Editing an antibody Fv against ferredoxin

The target is ferredoxin from Thermoactinomycetaceae: MSKVQVMCDGTLFQYEATEGSNFLLEAISESIPIPFKCTKGNCAKCYVKITSGGDHLSEPTEREYHHIGEEGLAEGNRLACQCFVYGDVEAVIEPR

The starting Fv, numbered sequentially along each chain: VH: QVQLVQSGAEVKKPGSSVKVSCKASGYGATKHAIHWVRQAPGQGLEWMGWIIIKVGATQYNEKFKGRVTITADKSTSTAYMELSSLRSEDTAVYYCAREEGPYLYWGQGTTVTVSS VL: DIQMTQSPSSLSASVGDRVTITCKASQNIGDQLAWYQQKPGKAPKSLISSRNRLASGVPSRFSGSGSGTDFTLTISSLQPEDFATYFCQQFDVFSYTFGQGTKVEIK

The predicted pose of the binder on its target:
């Protein structure tokens, strides 16, 4: 189990995720109001900013490079639907 | 640790519907995604969609375009897949599979035969 | 949708042989690939996910490698219980897709 901490719209969510689970699906199951429209990475609605533990996530995908860019990824921006969690992580979701 | 038990085999006529059940038990059974995947005789695997029983969230493979409905009963920890307007090419074994991390744990399968 | 193509479609091998199965994705999927084993009349069983992470209870003779579009499942020393059909699956994008399968038979 990995410890996940998500700040969304001033509310802190803390939960344990099974290692290798999909970030978006886990957030949905925890009733976190994360924006999403699809889970294919095409719509870029599921933006998150990783503040700690970015190296505990799956590698950035081609769609993440397309929507976020190399510099945005280096700053910790990711698409939740493209992230799989393998260790402790902290993130911020800004409402859109 | 988590067990998935599916409903029994079905024989259906073209144009009808089938509803397959998948009862999940064990710790976290309603929290993780349950996928529906089918396998036609001698063929590979085809993903149909997923549901998270706890919250009712779903997503579907567009190939089925309104023919598939995935639902759940949280009180019984059971997911359902209903496929309508059946055709002979829908003859397959239908599996539910629970996500646990990056792995899937599969039910025993439900054989659905569509013939006239 | 992402197309997954396996090679070969079938192979014959002897106990003790090194077996290699390949899987090619129609676009870059990073490391978002899983391998399953399926025996006749049984449900698939997870072997490997995230390209190279062995599932619990899977023998170390199984290994996965590759990235991007080209992936390989290797069985370093084939055992009698390894006769099965092997599938790859991408989980980079919903709708998830599977390879067509590789049947491994004993010679």
């Amino acid at each position: 189990m990995s410890k996940v901490q998500v700040m969304c719209d001033g509310t802190l969510f803390q939960y344990e995720a099974t290692e290798g689970s999909n970030f978006l699906l886990e957030a949905i199951s925890e009733s976190i109001p994360i924006p999403f429209k699809c889970t294919k990475g095409n719509c870029a609605k599921c933006y998150v900013k990783i503040t700690s533990g970015g190296d505990h996530l799956s590698e950035p995908t081609e769609r993440e490079y397309h929507h976020i860019g190399e510099e945005g990824l280096a700053e910790g921006n990711r698409l939740a639907c493209q992230c799989f969690v393998y260790g402790d992580v902290e993130a911020v979701i800004e409402p859109r | 640790q988590v067990q998935l038990v599916q409903s029994g085999a079905e024989v259906k006529k073209p144009g009808s519907s089938v509803k397959v059940s998948c009862k999940a038990s064990g710790y976290g059974a309603t929290k993780h995604a349950i996928h529906w995947v089918r396998q036609a005789p001698g063929q590979g695997l085809e993903w149909m969609g997923w549901i998270i029983i706890k919250v009712g969230a779903t997503q579907y493979n567009e190939k089925f375009k309104g023919r598939v409905t995935i639902t759940a009963d949280k009180s019984t920890s059971t997911a359902y897949m209903e496929l309508s307007s059946l055709r002979s090419e829908d003859t397959a074994v239908y599996y539910c599979a629970r996500e646990e991390g990056p792995y899937l744990y599969w039910g025993q399968g439900t054989t659905v035969t569509v013939s006239s | 949708d992402i197309q997954m193509t396996q090679s070969p479609s079938s192979l014959s091998a002897s106990v003790g042989d090194r077996v290699t199965i390949t899987c090619k994705a129609s676009q870059n999927i990073g490391d978002q690939l899983a391998w399953y084993q399926q025996k006749p009349g049984k449900a698939p069983k997870s072997l490997i996910s995230s390209r190279n992470r062995l599932a619990s209870g899977v023998p170390s003779r199984f290994s996965g490698s590759g990235s991007g579009t080209d992936f390989t499942l290797t069985i370093s020393s084939l055992q009698p219980e390894d006769f099965a059909t092997y599938f790859c699956q991408q989980f980079d994008v919903f709708s998830y897709t599977f390879g067509q399968g590789t049947k491994v038979e004993i010679k």

All structures and binding changes here are a model's predictions for each variant's interface, not measurements.

Q: Light Phe94 in CDR-L3 rests against target Leu25 and Thr39. Would F94S hurt predicted binding?

A: No, it likely has no real effect, and the starting Fv remains the working design. Ser94 hydrogen-bonds to target Thr39, which may offset losing the Leu25 contact and a salt bridge from light Asp92 to target Arg63.

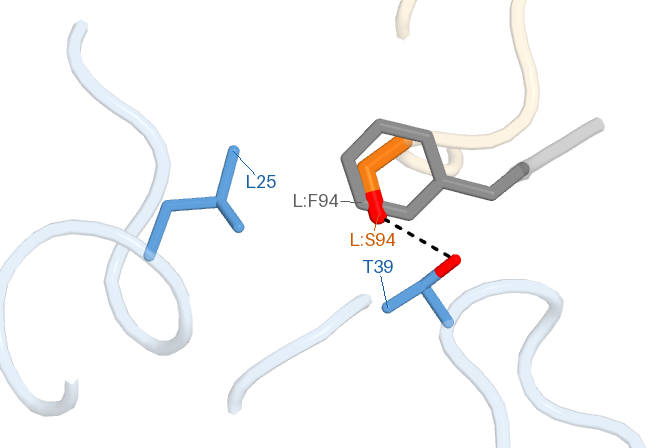
Light F94S near target Leu25 and Thr39, with the old binder laid onto the new pose, the old side chain gray, the new one orange and target residues blue. Each close-up shows one of several predicted models, with close polar atoms joined by dashes; the text counts only contacts that most of the models share.

Q: Heavy His32 grazes target Thr18 and Glu26, and heavy Ile52 lies against target Leu25, Ile28 and Ser29. Light Ser50 hydrogen-bonds to target Tyr86, and light Phe91 meets target Phe84. Are heavy H32R and I52K with light S50D and F91L an upgrade?

A: No, they are a large predicted downgrade, with no reliable pose to inspect. Placing new charges near hydrophobic surface may be costly, but no single edit can be blamed.

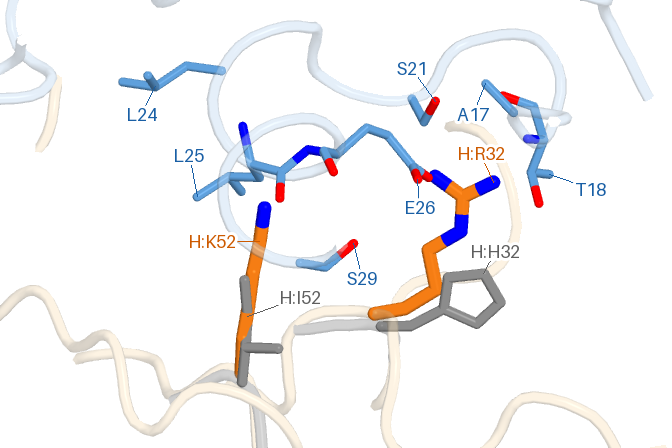
Heavy I52K and H32R, laid onto the earlier design's pose, near target Thr18, Leu25, Glu26 and Ser29.

Q: Heavy Pro102 in CDR-H3 touches target Gly20. What does P102I do to predicted binding?

A: It enhances predicted binding and enters the working design. Ile102 keeps target Gly20 and adds Tyr86, probably because its branched side chain reaches farther than the proline ring. Elsewhere, heavy Lys31 and light Asn28 gain backbone hydrogen bonds to target Ser29 and Glu62, respectively.

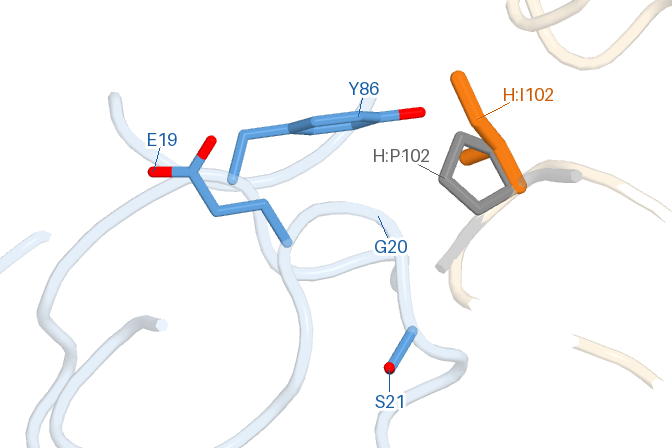
Heavy P102I near target Glu19, Gly20, Ser21 and Tyr86.

Q: Heavy Gly101 skims the target loop from Thr18 to Ser21. Light Asn28 hydrogen-bonds through its backbone to target Glu62, while light Asp92 forms a salt bridge with target Arg63 and a hydrogen bond with Gln82. Would heavy G101L with light N28H and D92F hurt?

A: Yes, they are predicted to hurt badly, and no dependable pose emerges. Phenylalanine cannot replace aspartate's polar bonds, which is one possible cause.

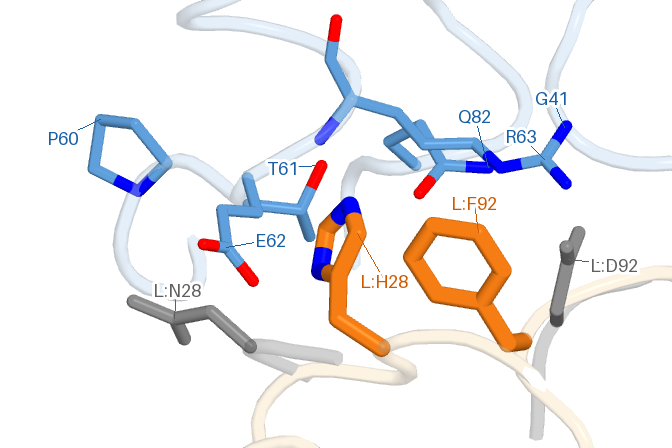
Light D92F and N28H near target Glu62, Arg63 and Gln82.

Q: Heavy Lys54 in CDR-H2 hydrogen-bonds to the backbone of target Ser29. Is heavy K54Q an upgrade when joined by heavy G101S, beside the target's Thr18 loop, and light D92W, facing target Arg63 and Gln82?

A: No, the set is a steep predicted downgrade, and its placement is uncertain. Removing the acid opposite target Arg63 is again a suspect, though its effect is not isolated.

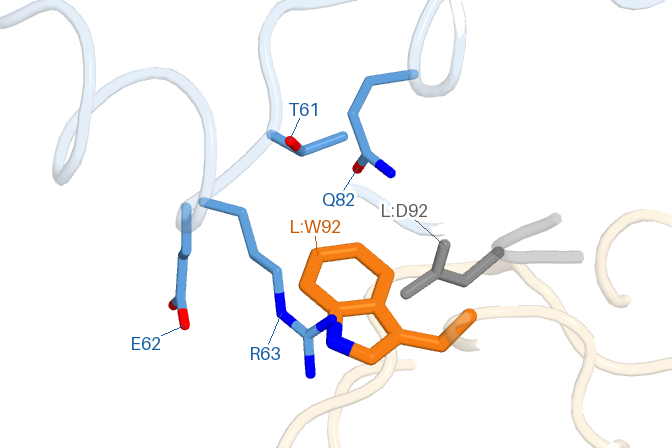
Light D92W near target Thr61, Glu62, Arg63 and Gln82.

Q: Light Gln32 in CDR-L1 leans on target Phe84 and hydrogen-bonds to target Ser58 and the Gln82 backbone. What does Q32E do?

A: It severely impairs predicted binding, leaving no trustworthy pose. Glutamate has nearly glutamine's shape, but its charged side chain cannot donate hydrogen bonds and is probably costly to bury here.

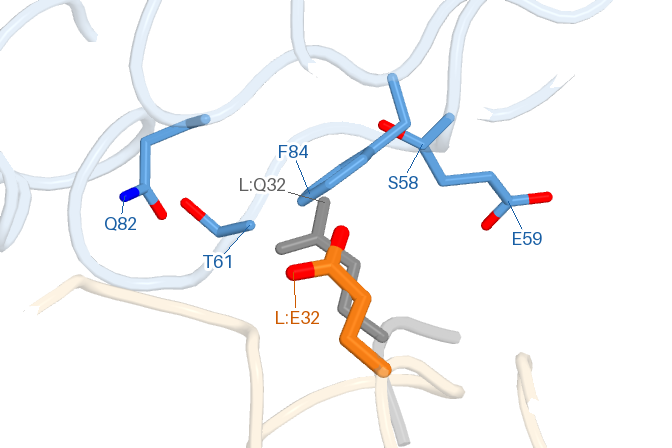
Light Q32E near target Ser58, Gln82 and Phe84.

Q: In CDR-H2, heavy Val55 contacts target Ile28 and heavy Gln59 brushes target Cys38. Would heavy V55P and Q59R hurt, together with light D92T at the salt bridge to target Arg63?

A: Yes, a large loss of binding is expected, and the pose is unresolved. Threonine cannot keep the salt bridge and proline may distort CDR-H2, but these effects cannot be separated.

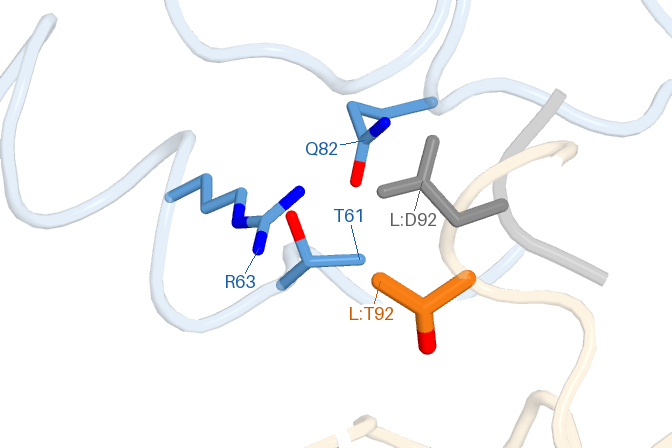
Light D92T near target Thr61, Arg63 and Gln82.

Q: Heavy Val55 meets target Ile28, heavy Gly101 borders the target's Thr18 loop, and light Asn28 bonds to target Glu62. Are heavy V55E and G101R with light N28S an upgrade?

A: No, they are a major predicted downgrade, even with light Asp92 intact. Without a credible pose, a charge beside target Ile28 and crowding by arginine are only possible explanations.

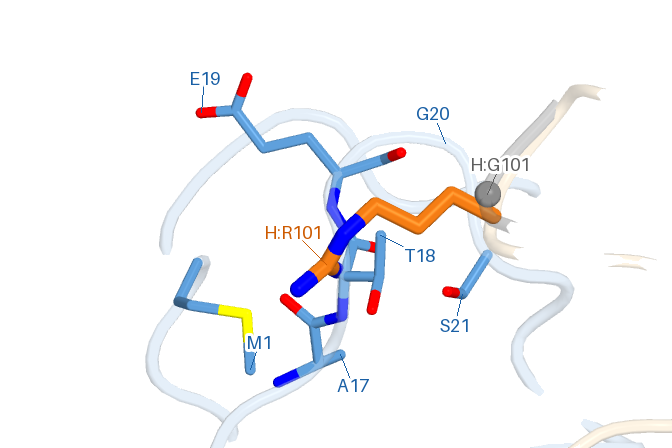
Heavy G101R, laid onto the earlier design's pose, near target Thr18, Glu19, Gly20 and Ser21.

Q: Light Tyr96 in CDR-L3 makes only glancing contact with target Leu25. What does Y96P do?

A: It improves modelled binding and joins the working design. Pro96 has no consistent target contact, so contacts do not explain the gain. Proline may favor a useful loop shape.

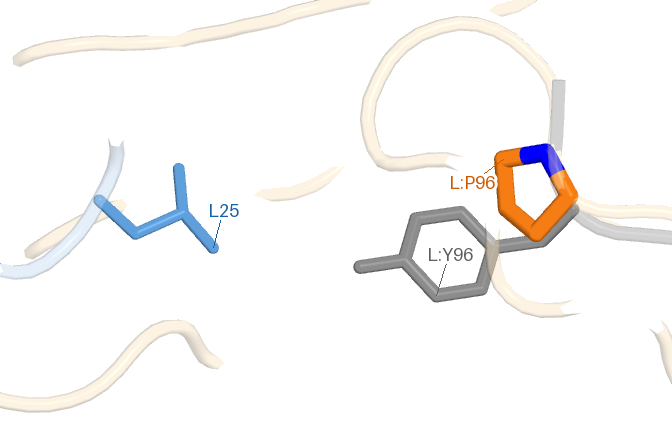
Light Y96P near target Leu25.

Q: Light Val93 in CDR-L3 sits against target Asn22, Leu25 and Cys81. Would V93P hurt?

A: No, little effect is predicted, and the working design keeps valine. Pro93 touches the same residues, suggesting that either compact nonpolar side chain fits. A new salt bridge between heavy Glu62 and target Lys40 brings no evident net benefit.

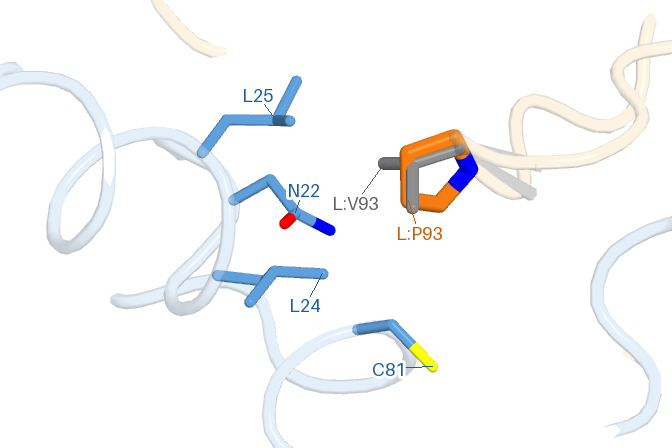
Light V93P near target Asn22, Leu24, Leu25 and Cys81.

Q: Light Phe94 now nestles among target Leu24, Phe36, Cys38 and Cys81. Is F94L an upgrade?

A: No, it is a large predicted downgrade. Leu94 lies instead against target Asn22, Leu25 and Thr39, while light Gln32 and Asp92 lose their hydrogen bonds to target Gln82. Leaving the hydrophobic patch seems to be the cost. The starting Phe94 does not occupy that patch, which may explain why serine is tolerated in that design.

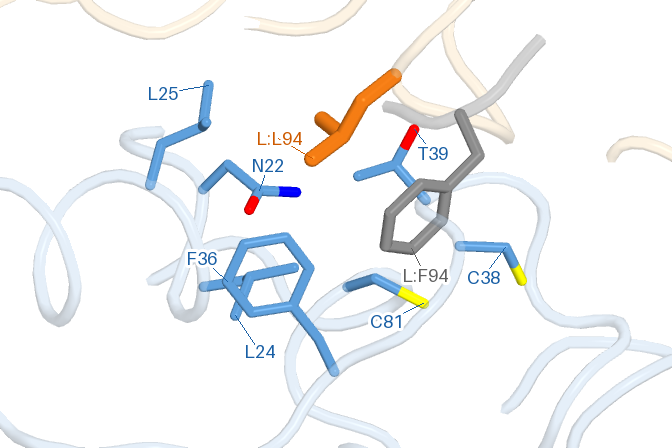
Light F94L near target Leu24, Phe36, Cys38, Thr39 and Cys81.

Q: Light Gln32 touches target Phe84 and hydrogen-bonds to the target's Gln82 backbone. What does Q32N do?

A: It sharply weakens predicted binding. Asn32 retains the Phe84 contact, but both it and light Asp92 lack the bonds to target Gln82. The shorter amide probably cannot reach far enough.

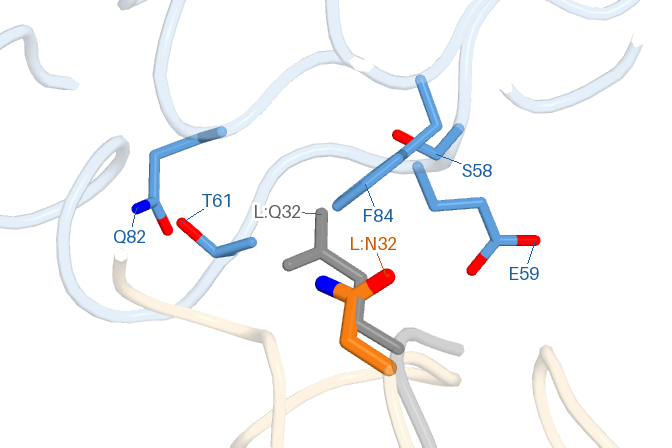
Light Q32N near target Ser58, Gln82 and Phe84.

Q: Heavy His32 in CDR-H1 lightly touches target Thr18 and Glu26, heavy Ile102 rests on target Gly20 and Tyr86, and light Asp31 grazes target Ser58. Would heavy H32Y and I102L with light D31N hurt?

A: No, they are actually predicted to help, and all enter the working design. Tyr32 hydrogen-bonds to target Thr18, Leu102 keeps isoleucine's partners, and Asn31 makes no lasting contact. Light Gln32 trades its bond to target Gln82 for one to Tyr86. The tyrosine's reach may contribute, but the gain belongs to the set.

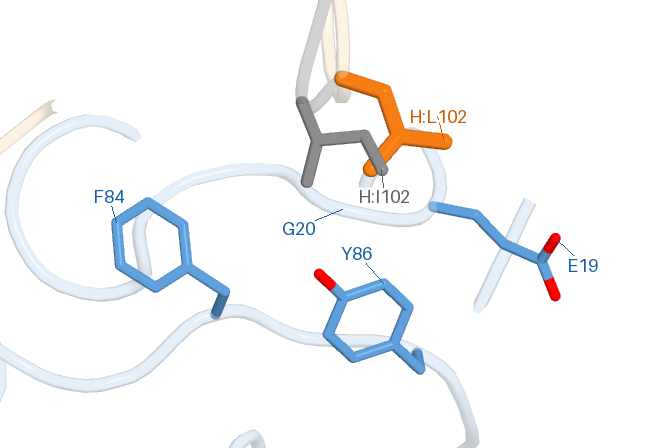
Heavy I102L near target Glu19, Gly20, Phe84 and Tyr86.

Q: Heavy Tyr32 now hydrogen-bonds to target Thr18. Is Y32G an upgrade?

A: No, it is a predicted downgrade, so tyrosine stays. Gly32 loses that bond and only brushes target Ser29, while light Gln32 loses its bond to target Tyr86. This suggests a useful role for tyrosine, though glycine may also loosen the loop.

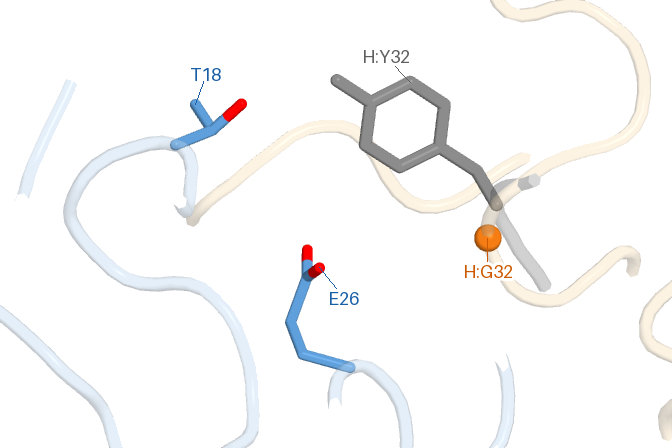
Heavy Y32G near target Thr18 and Glu26.

Q: Light Gln32 contacts target Ser58, Phe84 and Tyr86, and light Phe91 also meets Phe84. Light Val93 touches target Asn22 and Leu25, and light Phe94 fills the patch around target Phe36. What do light Q32N, F91L, V93P and F94L do together?

A: They enhance predicted binding and are all carried forward. Asn32 and Leu91 rest on target Phe84, Pro93 adds target Cys81, and Leu94 sits among target Leu24, Phe36, Cys38, Cys43 and Cys81. Q32N and F94L each fare very poorly alone, yet here leucine stays in the patch. Neighboring edits may reshape CDR-L3 to seat it, although the working design has also changed since those variants.

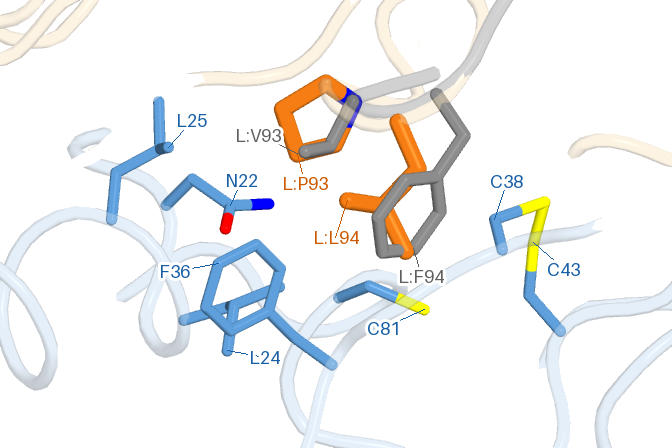
Light F94L and V93P near target Leu24, Leu25, Phe36, Cys38, Cys43 and Cys81.

Q: Heavy Thr58 and Gln59 skim target Phe36 and Lys37, with Gln59 also near target Cys38, and heavy Gly101 borders the target's Thr18 loop. Light Arg53 in CDR-L2 forms a salt bridge with target Glu19 and leans on Tyr86. Would heavy T58G, Q59L and G101L with light R53T hurt?

A: Yes, they are predicted to hurt greatly. Leu59 and Leu101 reach target Cys38 and Thr18, respectively, but Thr53 loses arginine's partners. Heavy Ile52 also loses target Leu25, heavy Val55 loses target Ile28, and light Leu94 loses target Cys38. These losses probably outweigh the new packing.

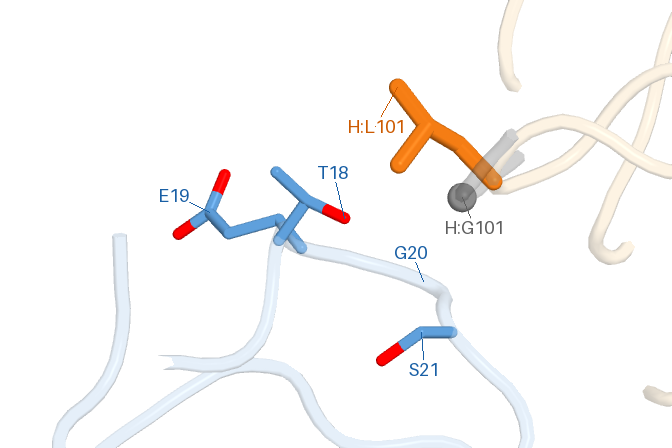
Heavy G101L near target Thr18, Glu19, Gly20 and Ser21.

Q: Heavy Leu102 lies against target Glu19, Gly20 and Tyr86 and shares a backbone hydrogen bond with Glu19. Is L102F an upgrade?

A: No, it is more of a predicted sidegrade, so leucine stays. Phe102 keeps the packing but loses the backbone bond, and light Arg53 loses contact with target Tyr86. Extra bulk seems to offer no net gain.

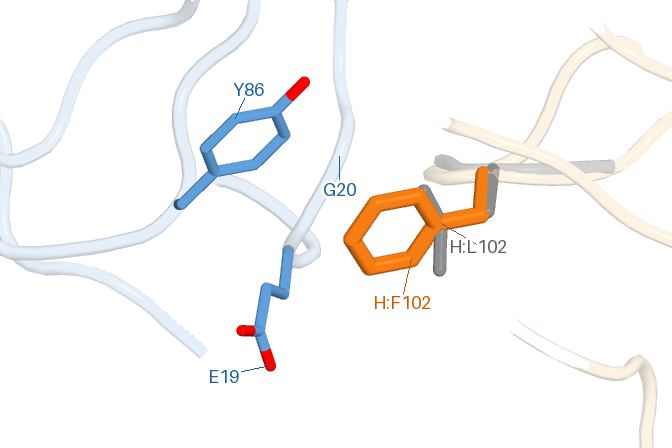
Heavy L102F near target Glu19, Gly20 and Tyr86.

The best design overall carries heavy H32Y and P102L with light D31N, Q32N, F91L, V93P, F94L and Y96P. Its interface is confidently modelled, and its predicted binding is far better than the starting Fv's: VH: QVQLVQSGAEVKKPGSSVKVSCKASGYGATKYAIHWVRQAPGQGLEWMGWIIIKVGATQYNEKFKGRVTITADKSTSTAYMELSSLRSEDTAVYYCAREEGLYLYWGQGTTVTVSS VL: DIQMTQSPSSLSASVGDRVTITCKASQNIGNNLAWYQQKPGKAPKSLISSRNRLASGVPSRFSGSGSGTDFTLTISSLQPEDFATYFCQQLDPLSPTFGQGTKVEIK

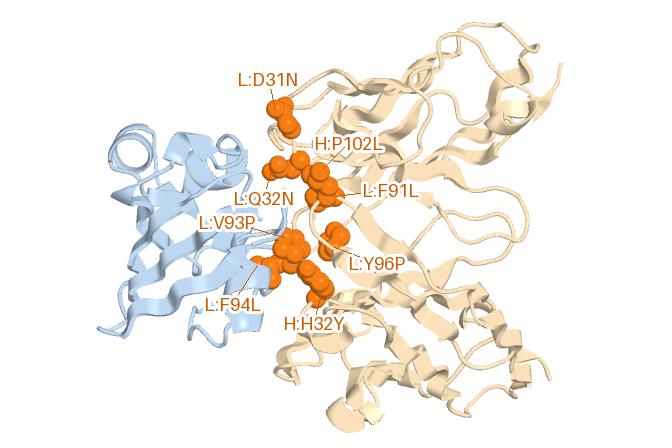
The final complex, with the target pale blue, the binder pale orange and side chains that differ from the start as orange spheres.

The predictions favor hydrophobic contacts bordered by polar bonds. Light 94 should seat a nonpolar side chain among target Leu24, Phe36 and the nearby cysteines, with the choice of phenylalanine or leucine depending on its neighbors. Light 93 suits valine or proline, while a hydrophobic residue at light 91 and a neutral amide at light 32 meet target Phe84. Heavy 102 favors a nonpolar side chain long enough to reach target Tyr86, and heavy Trp50, Ile52 and Val55 cover the target helix bearing Leu25 and Ile28.

The favored polar pairs are light Asp92 with target Arg63 and Gln82, light Arg53 with target Glu19, light Ser50 with target Tyr86, light Asn28 with target Glu62, and heavy Tyr32 with target Thr18. Of these binder residues, only heavy Tyr32 is tested by a single edit. The predictions disfavor an acid at light 32 and glycine at heavy 32. Less certainly, because the evidence comes from combined edits, they disfavor new charges at heavy 52 or 55 and replacing heavy Gly101 or light Asp92. Shorter side chains at light 32 and 94 are favored only as part of the combined change to the light chain.